# A minibinder against a bacteriocin immunity protein

The starting design was a 64-residue minibinder that laid two helices against a largely helical site on a bacteriocin immunity protein from Companilactobacillus. Every structure and binding outcome here was computed, not measured.

Target: MDKNELMKLIDNAAQDENVKNDQGLFSALLLAYKNLDDGKEFRDVVRKLGGVISTYLMTHQYKAPNDLMVLAKAVQADDQKFWKGTGISHLFW

Starting design: SNDDDDDNITITIILILMEIITRIDIINAKKGKKKPSYTMRELYRLLDYLLEKIGEEGLILIAQ

This is the structural model for those sequences.
Amino acid sequence: MDKNELMKLIDNAAQDENVKNDQGLFSALLLAYKNLDDGKEFRDVVRKLGGVISTYLMTHQYKAPNDLMVLAKAVQADDQKFWKGTGISHLFW
Amino acid sequence: SNDDDDDNITITIILILMEIITRIDIINAKKGKKKPSYTMRELYRLLDYLLEKIGEEGLILIAQ
């Protein structure tokens, strides 16, 4: 997955009204989008974004809008070590 | 510079921007106007513009 594909997934997830109403999640999506376009280290952006999405899932009974789940799957595929540590990696198999 | 410090500064400015947009949306709703929809690209461009033209201190003053 390249940064342009990831940025598209972030934008798609950010259009959901539930995502827009969650300031912590929405601001993290915009930060990730900006850092990718600014040329920040891709793996660091993915890792930080994965942490935010993982926290959201754990605090919302593992329910999320479809476009956020698509983003979560893409981030999980890129950083399997992190997701194994959260105990939720089985949600994406 | 420290990338984590840059991220914290950027997130703070993003939260201020979101509060400004929220206040504008409330004013427009009272006037019967539709809430504008912003893409990540549009918000990113606005954030970059404000950071370049006004700077962090200027954004904090506007949010007051």
């Amino acid at each position: 997955m390249d940064k342009n594909e990831l940025m598209k997934l972030i934008d798609n997830a950010a259009q959901d009204e539930n995502v827009k109403n969650d300031q912590g999640l929405f601001s993290a999506l915009l930060l990730a989008y900006k850092n990718l376009d600014d040329g920040k280290e891709f793996r660091d952006v993915v890792r930080k974004l994965g942490g935010v999405i993982s926290t959201y899932l754990m605090t919302h009974q593992y329910k999320a809008p479809n476009d956020l789940m698509v983003l979560a799957k893409a981030v999980q595929a890129d950083d399997q070590k992190f997701w194994k540590g959260t105990g939720i990696s089985h949600l994406f198999w | 510079s420290n990338d984590d410090d840059d991220d914290n500064i950027t997130i703070t400015i993003i939260l201020i921007l979101m509060e400004i947009i929220t206040r504008i949306d409330i004013i427009n709703a009272k006037k019967g106007k539709k809430k504008p929809s912003y893409t990540m690209r549009e918000l990113y461009r606005l954030l970059d513009y404000l950071l370049e033209k006004i700077g962090e201190e200027g954004l904090i003053l506007i949010a007051q």

Along the binder's first helix, T10, I11, I14 and M18 covered a stretch of the target that included F26, S27, L30 and L31, while the binder's D4 and D7 formed salt bridges with target K48. On the second helix, M40 sat among target I10, D11, A14, F26, L30 and Y33. Binder L43, Y44 and L47 continued that face toward the target's charged K34, D37 and D38.

## D7F+I11N

With D7F+I11N, predicted recognition of the target was poorer than in the running best, at this point the starting design. D7 had touched target L31, hydrogen-bonded to N35 and paired with K48, while I11 had rested on target S27 and L31. The candidate had no reliable pose. Removing a charge pair and putting an amide against leucine could each have contributed.

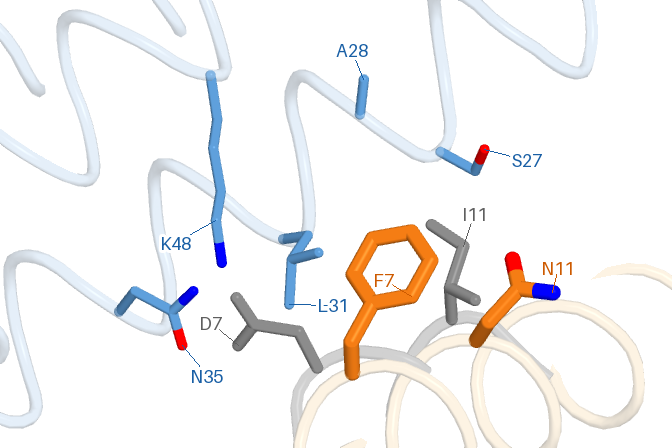
D7F+I11N, with old side chains in gray, new ones in orange, and target S27, A28, L31, N35 and K48 in blue. The close-ups each come from a single predicted structure, whose polar contacts are dashed; the description keeps to bonds found in a majority of the models.

## Y38S

A first look at Y38S suggested weaker predicted binding. This loop tyrosine had only grazed target Q15, yet with serine the binder could not be placed with confidence. So faint a contact did not explain the loss.

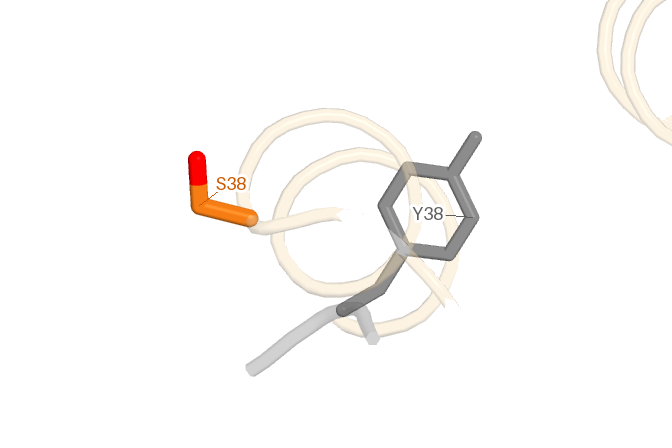
Y38S laid onto the earlier design's pose, with no target residue near enough to draw.

## R41Y

According to the prediction, R41Y bound about as well as the running best. Arginine and tyrosine alike just brushed target Y33 from the second helix, so this side chain probably contributed little. The substitution was not kept.

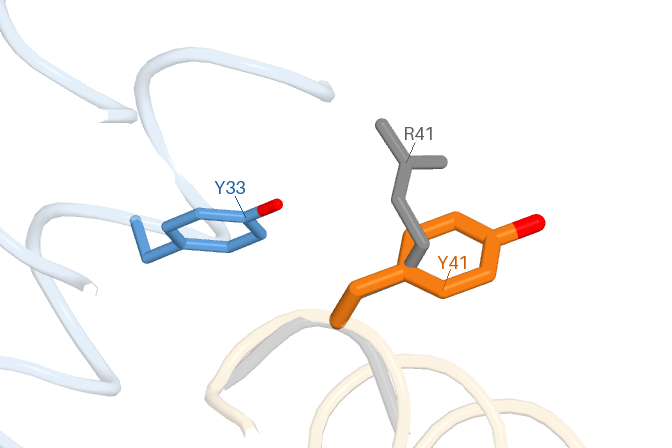
R41Y beside target Y33.

## T10E

In the T10E candidate, modelled recognition fell below that of the running best. Threonine had nestled against target L31 and K34, and glutamate left no dependable pose. Although a lysine was nearby, a longer, charged side chain may have been a poor fit beside the leucine.

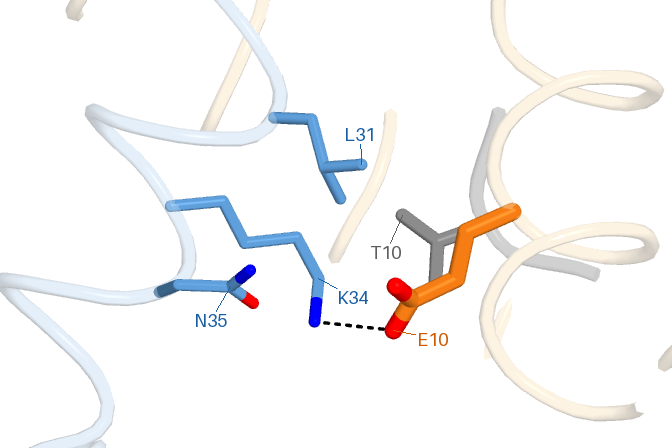
T10E with target L31, K34 and N35.

## M18N

M18N seemed to hurt predicted binding. Methionine had reached from the first helix to target Q23, F26 and S27, and with asparagine the placement became uncertain. A short amide was plausibly a poor replacement for a flexible, nonpolar chain against an aromatic ring.

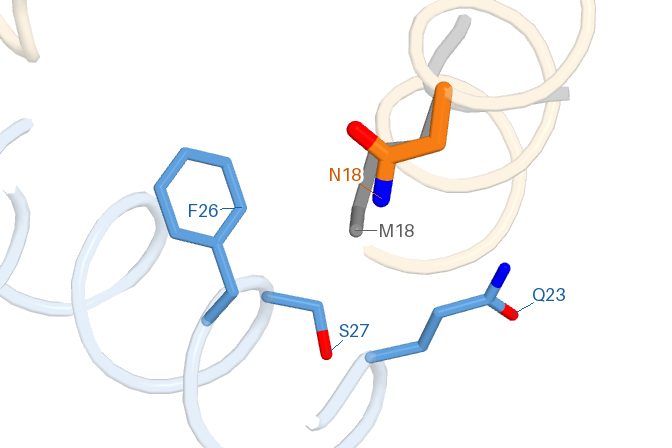
M18N with target Q23, F26 and S27.

## Y38Q+L51Q

The prediction had Y38Q+L51Q binding worse than the running best. Loop residue Y38 had scarcely met target Q15, and L51, on the second helix, had no consistent target contact. The contacts did not account for the unresolved pose, and neither substitution could be singled out.

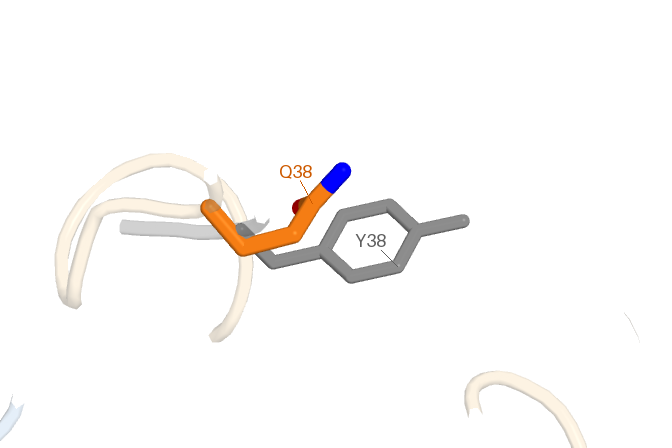
Y38Q, with no target residue close enough to show.

## Y44K

With Y44K, predicted recognition improved greatly, and this candidate became the running best. Tyrosine had lain against target Y33, K34 and D37 and hydrogen-bonded to D37 and D38. Lysine kept that packing and formed salt bridges with both aspartates, probably because its hydrocarbon stem could follow the surface while its positive tip met the acids. Farther along the helix, binder L47 gained contact with target L30, and binder L51 with target K34.

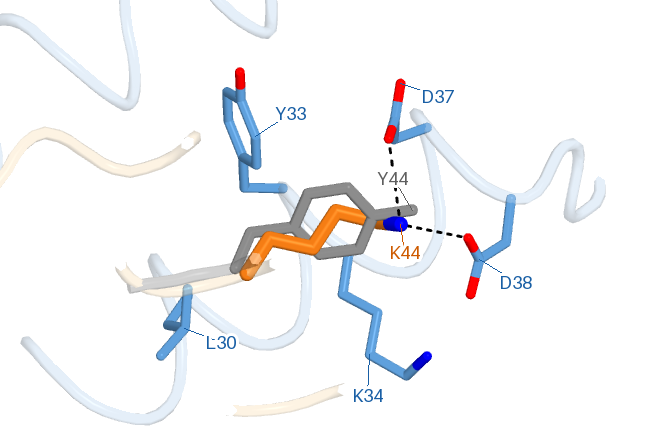
Y44K with target L30, Y33, K34, D37 and D38.

## S37K+M40L

S37K+M40L, built like the following candidates on the Y44K design, appeared to weaken predicted binding. In the loop, serine's hydrogen bond to target Q15 disappeared, and lysine found no steady partner. Leucine kept methionine's neighbours and added target L29. The lost bond or the altered pocket fit could have been responsible.

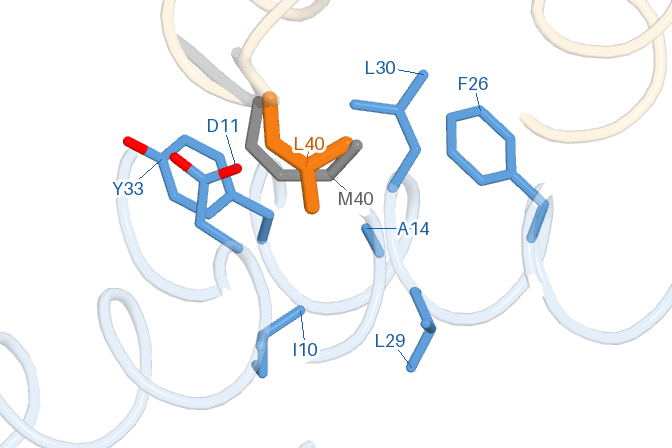
M40L among target I10, D11, A14, F26, L29, L30 and Y33.

## M40I+R41L

According to the prediction, M40I+R41L bound far worse than the running best. Isoleucine reached target L29 but lost I10, F26 and the backbone hydrogen bond to D11, while position 41 still only skimmed target Y33. Binder L47 and L51 gave up their recently gained contacts, and binder D48 lay near the like charge of target D37, although binder S37 gained a hydrogen bond to target K20. Isoleucine's branching near the backbone may have unseated the helix, but it was not tested alone.

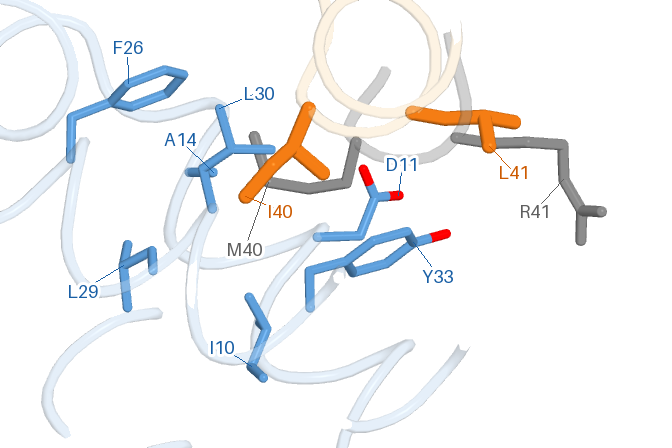
M40I+R41L with target I10, D11, A14, F26, L29, L30 and Y33.

## M18A+K44M

In the M18A+K44M candidate, computed recognition was far poorer than in the running best. Alanine still met target Q23 and F26 but lost S27. Methionine preserved the packing at position 44 without the salt bridges to target D37 and D38. Binder D4 also lost target K48, and binder D7 lost target L31 and N35. The result fitted a need for charge at 44, though both substitutions may have mattered.

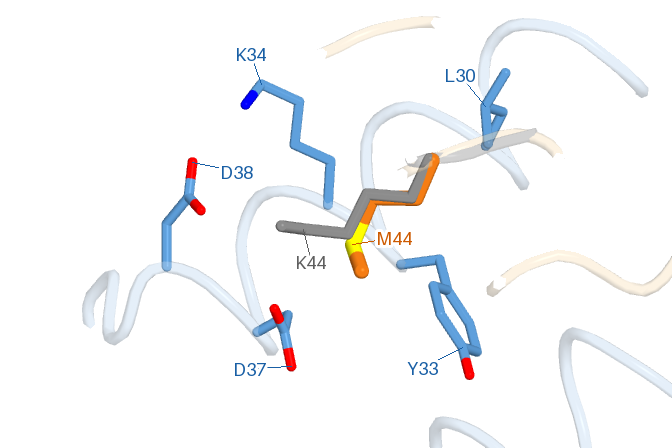
K44M with target L30, Y33, K34, D37 and D38.

## M18L+Y38H

M18L+Y38H looked neutral for predicted binding and was not kept. Leucine held target F26 while releasing Q23 and S27. In the running best, Y38 had made a backbone hydrogen bond to target Q15, which histidine only grazed. Nonpolar bulk against F26 thus appeared to be the important part of position 18.

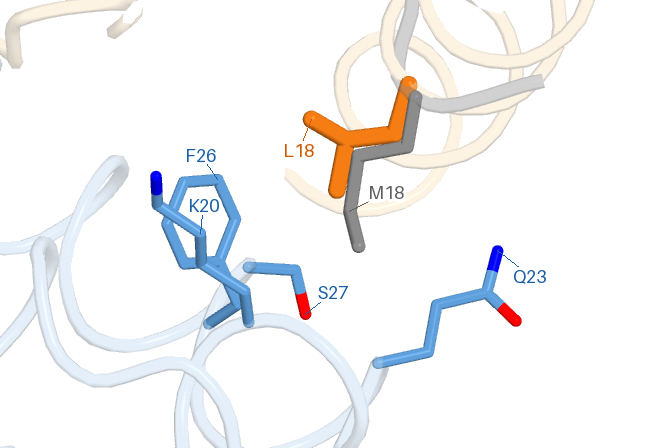
M18L with target K20, Q23, F26 and S27.

## M18S

The model predicted that M18S would bind worse than the running best. Serine lost target F26 and S27 and barely reached Q23. Like asparagine, it was probably too short and polar to cover the ring.

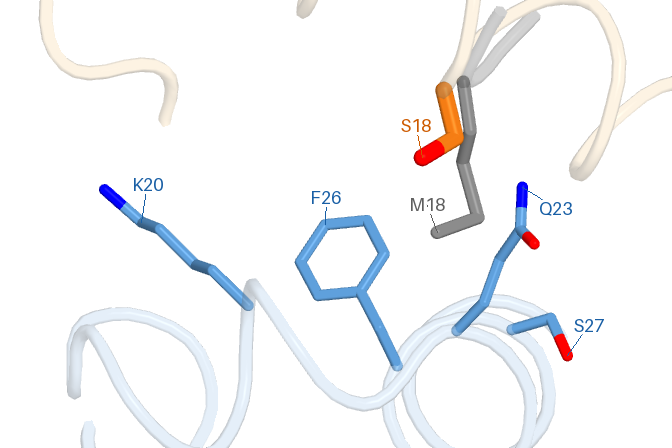
M18S with target K20, Q23, F26 and S27.

## L47E+D48W

With L47E+D48W, predicted recognition dropped far below the running best. On the second helix, L47 had rested on target L30 and K34, and D48 had paired with that lysine despite lying near the like-charged target D38. No trustworthy pose remained. Placing an acid against leucine and removing a salt bridge were both plausible causes.

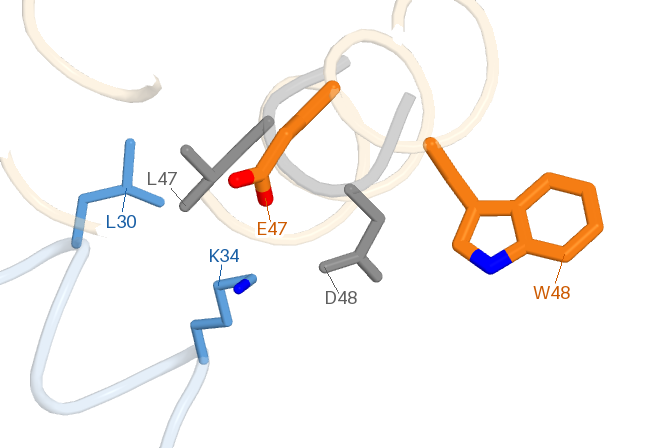
L47E+D48W with target L30 and K34.

## M18G+K35F

M18G+K35F appeared to hurt predicted binding badly. Glycine lost all of methionine's steady contacts and, being flexible, may also have loosened the helix. In the loop, phenylalanine gave up lysine's salt bridge to target E17 and gained nothing lasting. Their effects could not be separated.

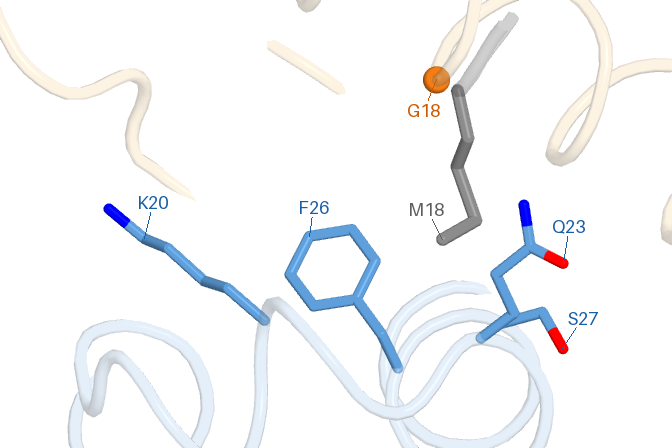
M18G with target K20, Q23, F26 and S27.

## M40L

According to the prediction, M40L alone bound worse than the running best, so the earlier pair had not needed S37K to fall behind. Leucine again retained methionine's contacts, including the backbone hydrogen bond to target D11, and added target L29. The contacts did not explain the decline, though an unbranched chain may simply have fitted better.

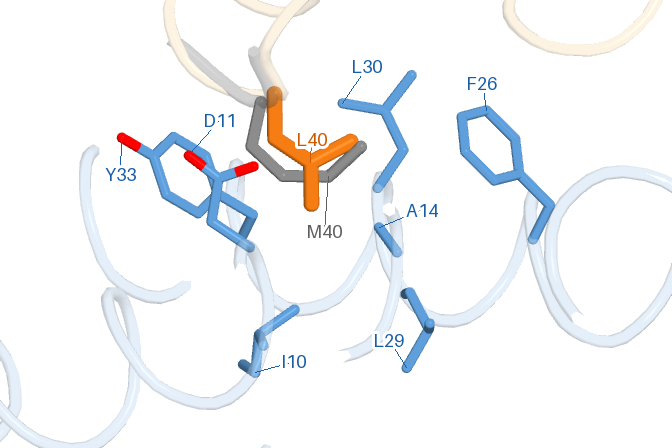
M40L among target I10, D11, A14, F26, L29, L30 and Y33.

## L15N

In the L15N candidate, modelled recognition roughly equalled that of the running best, which stayed in place. Leucine had leaned on target Q23 from the first helix, whereas asparagine hydrogen-bonded to target Q23 and S27. Binder M18 lost contact with those same residues, so the gain and loss may have cancelled.

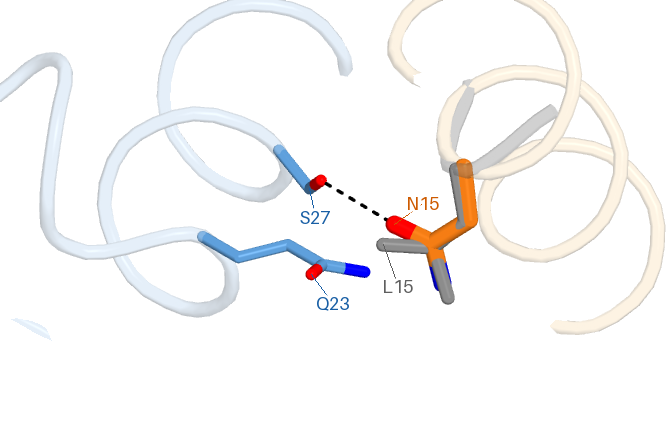
L15N with target Q23 and S27.

## M18Q+L47Y

M18Q+L47Y seemed to weaken predicted binding sharply. Glutamine only skimmed methionine's three partners, and tyrosine kept target K34 but lost L30. Binder D48 and L51 both lost target K34, although D48 escaped the like-charged target D38. New links from binder D6 to target K40 and binder S37 to target K20 did not compensate. Poorer coverage of target F26 and L30 was a likely cause, with neither substitution isolated.

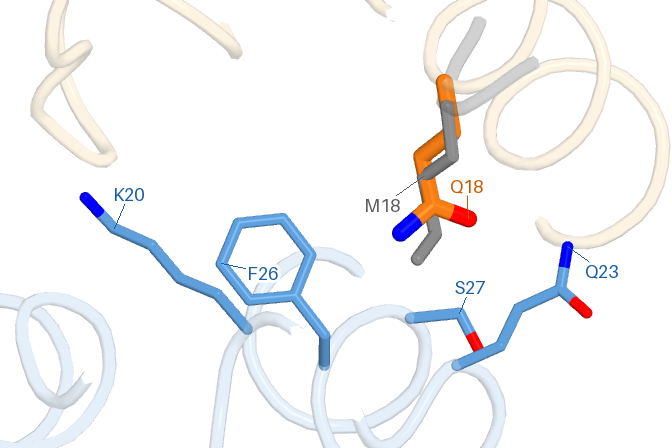
M18Q with target K20, Q23, F26 and S27.

## L15N+P36K

The prediction had L15N+P36K binding better than the running best, and both substitutions were kept. Asparagine again hydrogen-bonded to target Q23 and S27 as binder M18 withdrew from them. Neither proline nor lysine at loop position 36 made steady target contact. Since L15N alone had been neutral, the gain pointed to P36K or to the combination, for reasons the contacts did not reveal.

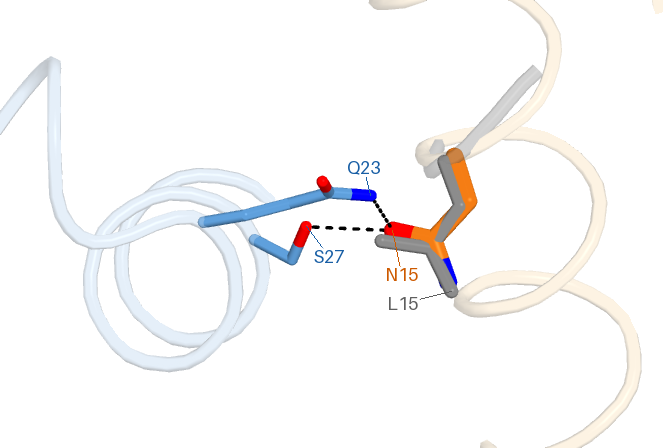
L15N with target Q23 and S27.

## The resulting design and what the predictions favor

The best design overall carried L15N+P36K+Y44K. It had a confidently modelled interface and was predicted to bind far better than the starting design.

Final design: SNDDDDDNITITIINILMEIITRIDIINAKKGKKKKSYTMRELKRLLDYLLEKIGEEGLILIAQ

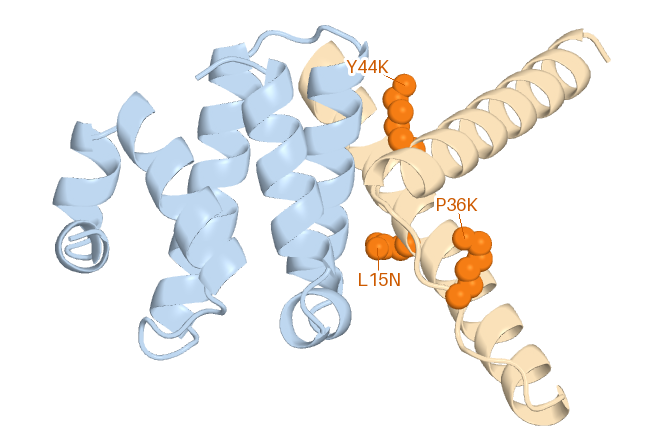
The final complex, with the target in pale blue, the binder in pale orange and side chains that differ from the start as orange spheres.

The predictions favored a nonpolar centre with matched charges around it. Binder I11, I14, L43 and L47 covered the target's F26, L30 and L31 patch, with a compact threonine at 10 alongside. Position 40 did best with methionine, and position 18 called for a sizeable nonpolar chain, methionine or apparently leucine, against target F26.

The clearest gain came from lysine at binder position 44, facing target D37 and D38. Binder D4 and D7 answered target K48, and binder D48 answered target K34, although their individual contributions were not isolated. Asparagine at 15 suited target Q23 and S27 but improved the prediction only alongside lysine at 36.

The predictions argued against small or polar residues at 18, branched replacements at 40 and glutamate at 10. Less certainly, they disfavored removing the charge at 44 or replacing the nonpolar residues at 11 and 47 with polar ones. They also advised care in the binder's loop, where putting serine at 38 cost the pose even though the tyrosine had hardly touched the target.